Student: The target is UPF0102 protein DMD41_03130, from bacteria. Its site mixes exposed strands and greasy side chains with many arginines. How does a binder cover the nonpolar parts while accommodating all that positive charge?

The target sequence is: MRSGLRSDPQEWTDERHRQGLAGERQAIRYLQSRGWFVLAHRFRMGRTEIDLVARRGRLVAFIEVKARRSDAFGSPLEAVTGAKRRELVKAARAWVDRLGRPTDVYRFDCIALTGDRLEHLEDAFRPGWR

The starting 90-residue minibinder is: MEYQVHRDEEATYVSLLFEGEDGDATLVVVLFADGTVRGFLNFGENYLTAVREPDADEWSIKYHKAEDSDIELDVDEFRELLELALELAA

Backbone model:
Amino acid sequence: MRSGLRSDPQEWTDERHRQGLAGERQAIRYLQSRGWFVLAHRFRMGRTEIDLVARRGRLVAFIEVKARRSDAFGSPLEAVTGAKRRELVKAARAWVDRLGRPTDVYRFDCIALTGDRLEHLEDAFRPGWR
Amino acid sequence: MEYQVHRDEEATYVSLLFEGEDGDATLVVVLFADGTVRGFLNFGENYLTAVREPDADEWSIKYHKAEDSDIELDVDEFRELLELALELAA
């Protein structure tokens, strides 16, 4: 049991915020090493945030970065609920409508981080738009 | 303030992430090859959009204010941020 993680609720919150940002920066480095260009980090629309918007050729991916505990299990896709997906689609729509190029193709991806391992799940869900 | 600049043959993207007392704000500016510039700034639950056509001297700016927000961003301040982004794109 990690007693330090539960000694102070404020410390819990601060640690999670730092861990989230560190993971997002790790994902940025990974993407860049694979030929992606990060167009925006923490792109927001209202209360909804897309962790990363990245481009490779004509493909623009809206990417959610998730940390996973240990070597467990399960699909990272289960961590992105239907309600969360709807919110992400709304923010992505703002990007497409206001900043998109007519020839771009869009996709939603997930990057799962487990310790020092990184898994890039391409086409993690479909937004239902054209 | 963190920023990213990406250039290709069709556009230059500049994104700026600001951390503030009322939360983060994100500005994204895209300069297209034909000279069109588009900007999007999210600040809390408010956002501003901007378009400048290739031959125009003026920005077309729209402010989308949340109903219960007391926070206002001055349109002139937004214009200054757009110009800063264009300087970073150069």

Tutor: We can examine that mutant by mutant, comparing each with the parent sequence, the best design so far. All structures and binding effects here are computed, not measured, and may be mistaken.

Student: Gain, loss or no change from binder mutations Gln4 to Glu and Ala25 to Gly?

Tutor: A predicted loss, so the parent stays. On the first strand, Gln4 grazes target Gln32 and Val38, whereas Glu hydrogen-bonds to target His41 in a shifted pose. Gly25 only brushes target Arg44. Glycine may weaken the third strand, but the mutations aren't tested separately.

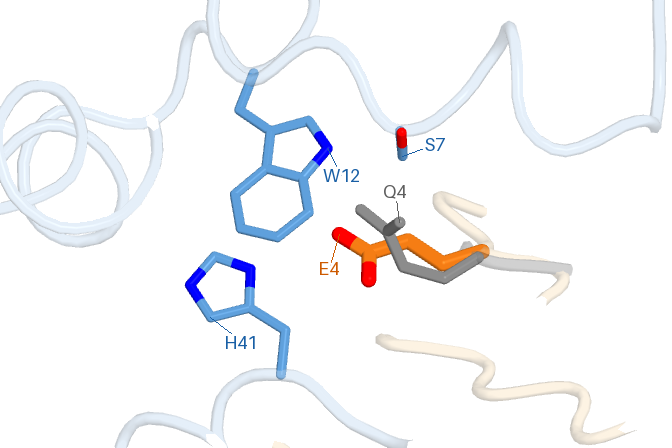
Gln4 to Glu near target Ser7, Trp12 and His41, with the old side chain gray, the new one orange and target residues blue. Throughout, dashed lines are the polar contacts of just the one model drawn; the text goes by what most predictions agree on, which may be fewer bonds.

Student: Is the mutant with Gly20 to Leu and Gly44 to Glu predicted to be the better binder?

Tutor: Yes, predicted better, and it becomes the parent. Position 20, on the second strand, goes from no stable contact to packing against target Leu5. Loop residue 44, previously just grazing target Gly46, forms a backbone hydrogen bond with it. The pose shifts and binder Asn42 engages target Met45, so the benefit may be spread out.

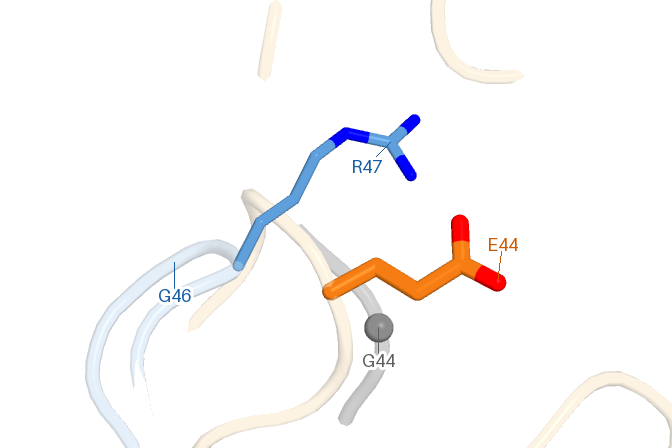
Gly44 to Glu, with target Gly46 and Arg47.

Student: Rank Phe32 to Ile plus Arg38 to Leu against the parent.

Tutor: The parent is predicted to bind far more strongly and is kept. On neighbouring binder strands, Phe32 lightly touches target Leu99, Gly100 and Arg101, and Arg38 grazes target Arg98. The mutant has no reliable pose, and such faint contacts don't explain why.

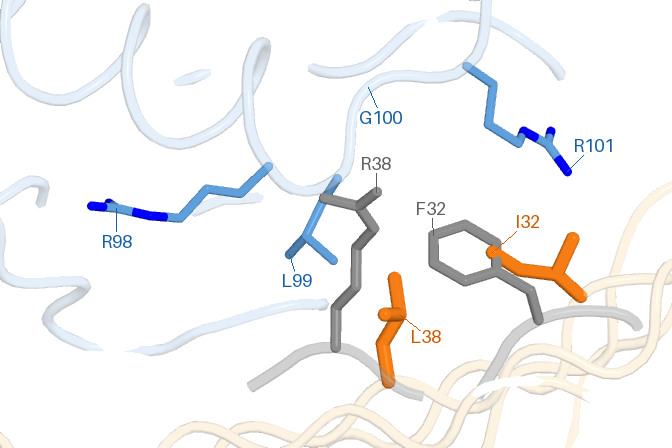
Arg38 to Leu and Phe32 to Ile, with target Arg98, Leu99, Gly100 and Arg101.

Student: Tell me whether Leu16 to Arg with Phe43 to His improves affinity.

Tutor: Yes, predicted affinity improves, and both carry forward. These strand positions start without stable target contacts; afterwards Arg16 has none and His43 merely brushes target Arg44. The effect may be indirect: binder His6 and Asp8 gain polar contacts with target Arg55, and binder Glu10 with target Thr103, although binder Glu2 loses its salt bridge.

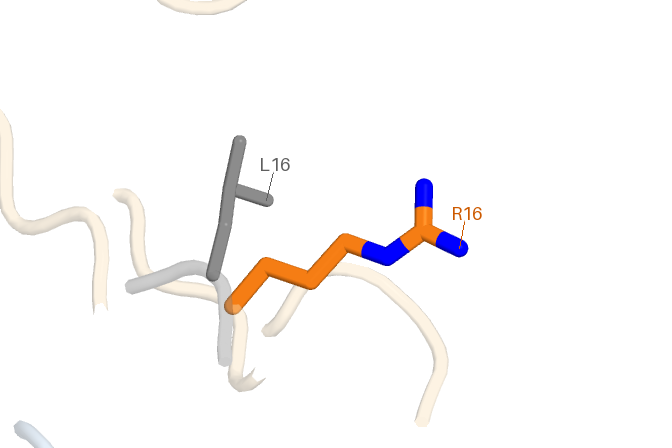
Leu16 to Arg, with no target residue close enough to draw.

Student: Gain, loss or no change from Leu20 to Met and Leu73 to Phe?

Tutor: No predicted change, so we keep the parent. Met20 gives up leucine's packing on target Gly4 and Leu5, while loop position 73 goes from no contact to skimming target Met1. That packing appears dispensable.

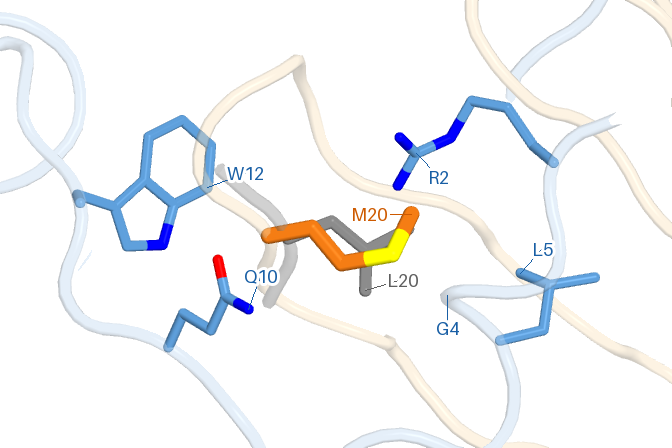
Leu20 to Met, with target residues including Gly4, Leu5 and Trp12.

Student: Is Asp8 to Glu with Val30 to Arg predicted to make a better binder?

Tutor: No, predicted far worse, with no trustworthy pose, and it is dropped. In the parent's sheet, Asp8 forms salt bridges with target Arg55 and Arg101, and Val30 rests on target Leu99. Glu keeps the charge but lengthens the reach; Arg puts a bulky cation at a greasy contact among target arginines. The latter looks harsher, but either could be responsible.

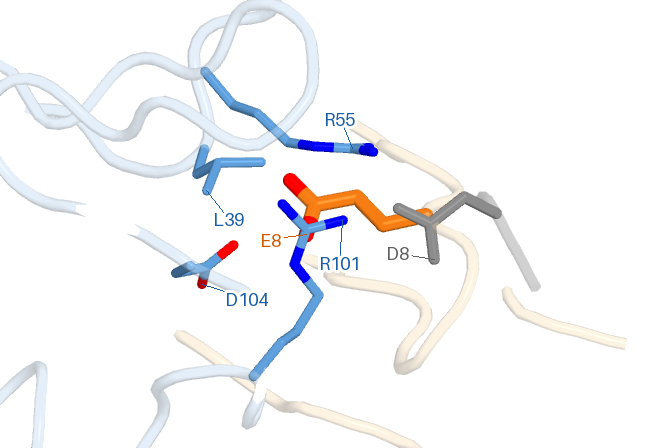
Asp8 to Glu laid onto the parent's pose, with target Leu39, Arg55, Arg101 and Asp104.

Student: Which binds more strongly, the parent or Glu72 to Arg plus Leu81 to Phe?

Tutor: The parent, by prediction, so it stays. Loop residue Glu72 and helix residue Leu81 graze target Met1 and Leu5 respectively; their replacements hold no contact. The pose moves, and binder His6 and Asp8 lose target Arg55. Added positive charge may suit this target poorly, though that is only an inference.

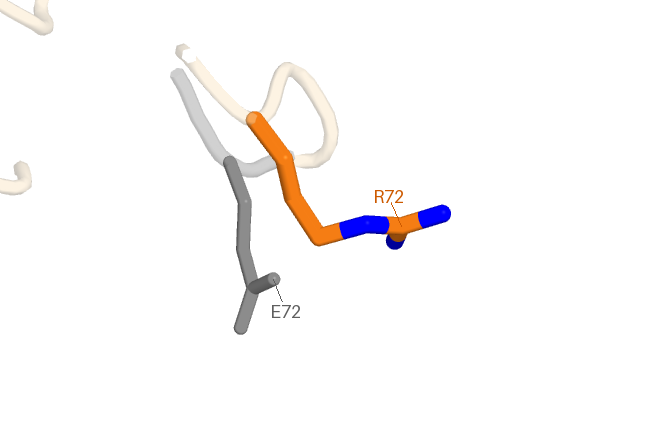
Glu72 to Arg, with no target residue near enough to show.

Student: Does affinity improve with Thr26 to Ser and Phe40 to Gln?

Tutor: Yes, computed affinity rises, giving a new parent. On the third strand, Thr26 hydrogen-bonds to the backbone of target His41 and Arg42; Ser keeps the His41 bond and packs on target Ala40 and His41 as the pose shifts. On the fourth, Phe40 lies against target Phe43, Arg44 and Met45. Gln retains the Phe43 contact and adds hydrogen bonds to target Arg98 and the Arg44 backbone. An amide can satisfy polar groups that a phenyl ring cannot, which may contribute to the pair's gain.

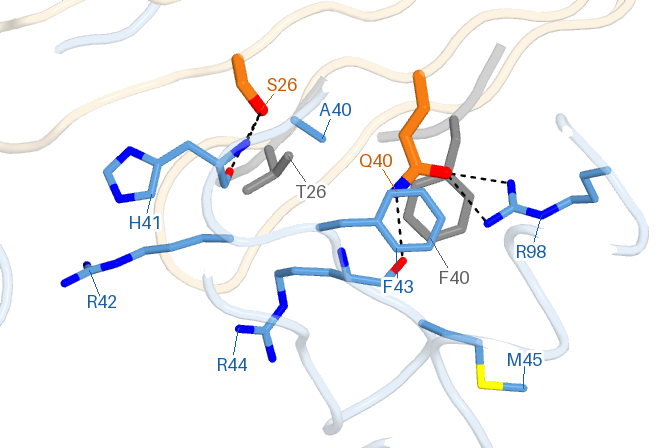
Phe40 to Gln and Thr26 to Ser, with target Ala40 through Met45 and Arg98.

Student: Gain, loss or no change from Leu20 to Phe and His43 to Tyr?

Tutor: A predicted gain, and the parent takes both. Residue 20 makes a backbone hydrogen bond to target Arg25 before and after, and neither residue at 43 holds a target contact. Binder Asp22 gains a backbone bond to target His17, but the contacts leave the improvement largely unexplained.

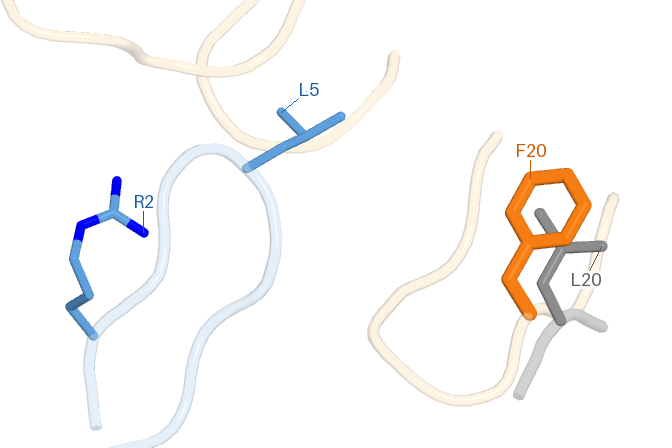
Leu20 to Phe, with target Arg2 and Leu5.

Student: Is the mutant with Tyr13 to Glu and Gln40 to His predicted to bind better?

Tutor: No, predicted comparable, so the parent stands. Tyr13, on the second strand, packs on target Leu39 and Arg101 and hydrogen-bonds to the backbone of target Leu99 and Arg101. Glu keeps the Leu39 contact and forms salt bridges with target Arg55 and Arg101, while binder Asp8 loses Arg55. His40 reproduces glutamine's contacts.

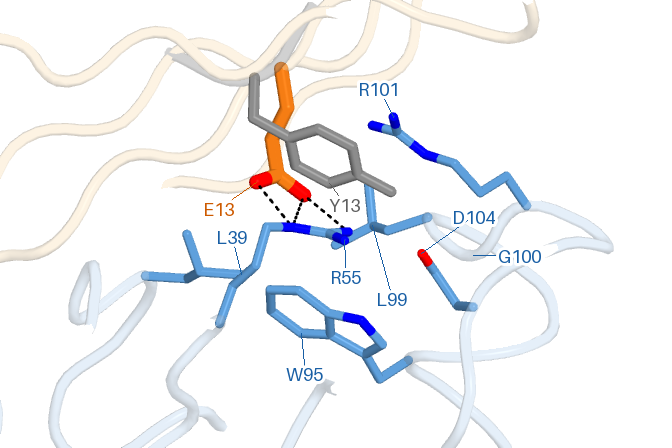
Tyr13 to Glu, with target residues including Leu39, Arg55 and Arg101.

Student: Rank Tyr13 to Glu plus Asn46 to Ser against the parent.

Tutor: They look equivalent in the model, and the parent remains. Fifth-strand position 46 only skims target Arg44 either way. Glu13 again trades tyrosine's hydrogen bonds for salt bridges, while binder Asp8 and Glu9 lose some of theirs. The acids may be competing for the same arginine cluster.

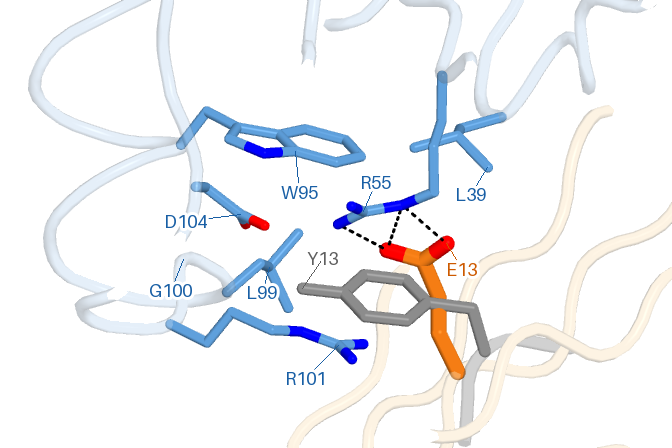
Tyr13 to Glu, with target Arg55, Leu99 and Arg101 among the residues shown.

Student: Tell me whether Val28 to Glu with Glu45 to Lys improves affinity.

Tutor: No, predicted affinity drops, and neither is kept. Val28, on the third strand, packs against target Leu39 and Trp95; Glu retains only Trp95. Loop residue 45 keeps its backbone bond to target Arg44. Burying a carboxylate in a greasy patch is probably costly, though lysine near arginine could also hurt.

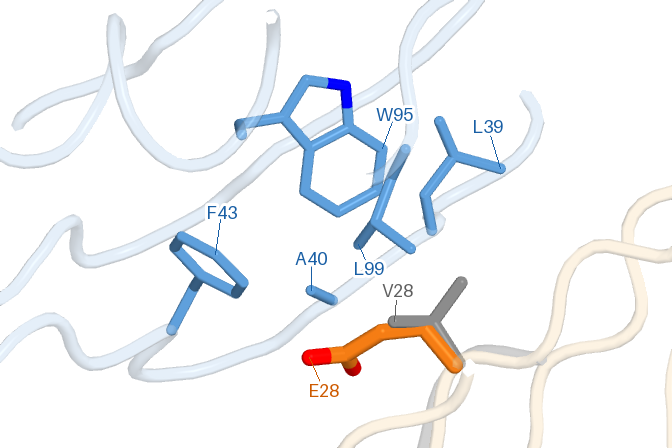
Val28 to Glu, with target Leu39, Ala40, Phe43, Trp95 and Leu99.

Student: Gain, loss or no change from Tyr13 to Phe and Leu17 to Trp?

Tutor: A predicted loss, leaving the parent in place. Phe13 keeps tyrosine's packing but lacks its hydrogen bonds. Along the same strand, Leu17 contacts target Ile28 and Val38, while Trp contacts Ile28 and His41. Since the Glu13 mutants hold level without tyrosine's bonds, tryptophan's bulk is a plausible cause, though salt bridges may compensate in those mutants.

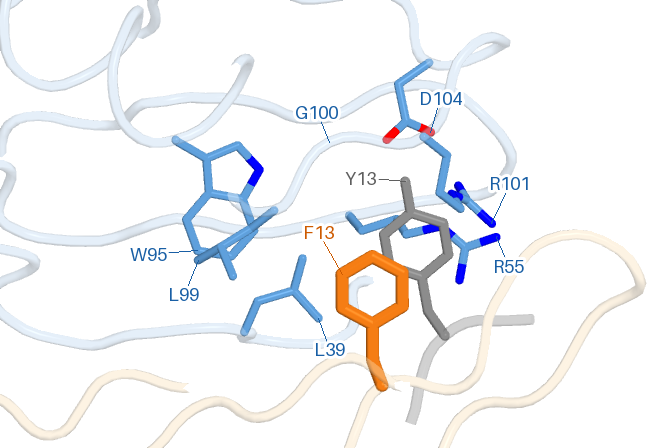
Tyr13 to Phe, with target residues including Leu39, Leu99 and Arg101.

Student: Is Gln4 to Met with Glu45 to Ala predicted to give the better binder?

Tutor: No, predicted similar, so the parent continues. Met4 turns a glancing contact with target Phe37 into packing, but binder Asp8 and Glu9 lose salt bridges, perhaps offsetting it. Ala45 preserves the backbone bond to target Arg44, which needs no particular side chain.

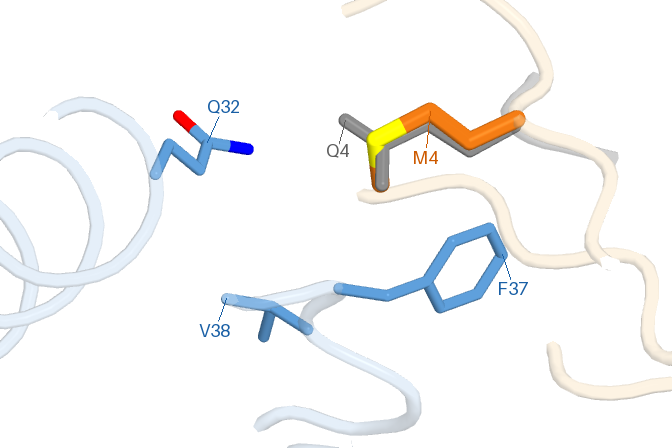
Gln4 to Met, with target Gln32, Phe37 and Val38.

Student: Rank Gln4 to Leu plus Glu10 to Arg against the parent.

Tutor: The parent is expected to bind more strongly and is retained. Leu4 packs on target Phe37, as Met does. Loop residue Glu10 has a salt bridge to target Arg58 and a hydrogen bond to target Thr103; Arg makes neither and only grazes target Arg101 and Thr103. Charge repulsion is the likelier explanation.

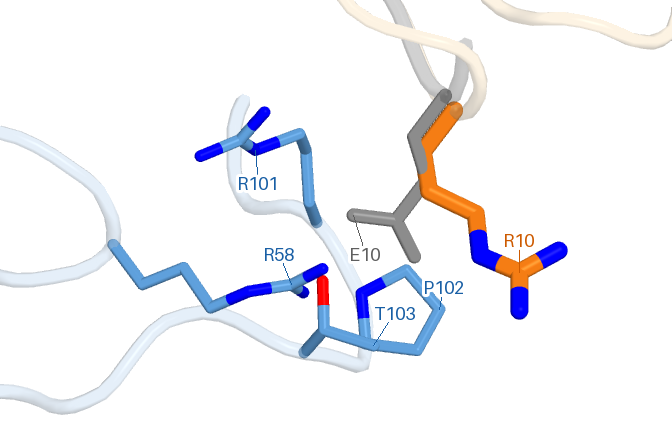
Glu10 to Arg, with target Arg58, Arg101, Pro102 and Thr103.

Student: Does affinity improve with Tyr13 to Ile and Phe20 to Leu?

Tutor: No, predicted affinity is steady, and the parent stays. Of tyrosine's contacts, Ile13 keeps only the packing on target Arg101, and Leu20 loses the backbone bond to target Arg25. New contacts from binder Glu10 and Leu17 may compensate. Tyrosine's hydroxyl again appears nonessential.

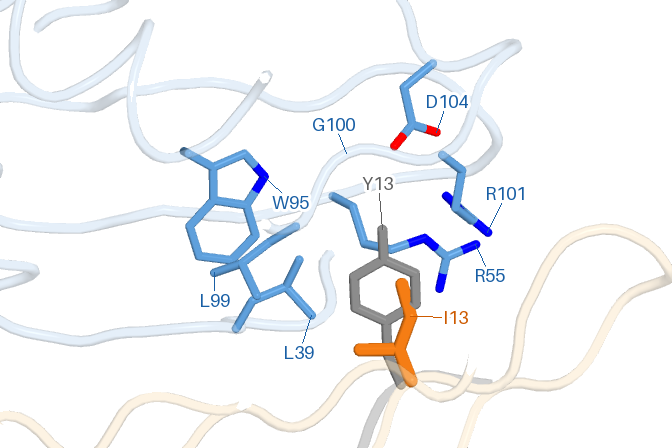
Tyr13 to Ile, with target residues including Leu39, Trp95 and Arg101.

Student: Which design is best overall?

Tutor: The current parent, carrying Arg16, Phe20, Ser26, Gln40, Tyr43 and Glu44. It is predicted to bind far better than the start, with a confidently modelled interface.

Its sequence is: MEYQVHRDEEATYVSRLFEFEDGDASLVVVLFADGTVRGQLNYEENYLTAVREPDADEWSIKYHKAEDSDIELDVDEFRELLELALELAA

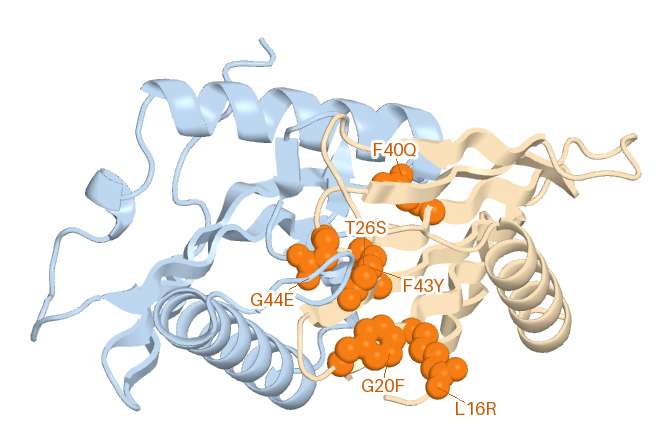
The final complex, with the target pale blue, the binder pale orange and side chains that differ from the start as orange spheres.

Student: What does this target want from a binder?

Tutor: The predictions favor a sheet with a nonpolar centre and polar edges. Binder Leu17, Val28 and Val30 supply modest hydrophobic side chains for target Ile28, Val38, Leu39, Trp95 and Leu99. Acids at binder positions 8 to 10 meet target Arg55, Arg58 and Arg101, while position 13 tolerates Tyr, Glu or Ile. Small, polar Ser26 and a hydrogen-bonding Gln or His at 40 suit the target's exposed backbone from His41 to Arg44, with position 40 also reaching target Arg98.

Because the mutations come in pairs, individual blame is uncertain. Still, the predictions argue against charges at binder positions 28 and 30, a cation at 10, a bulky ring at 17, and replacing Phe32 and Arg38 together.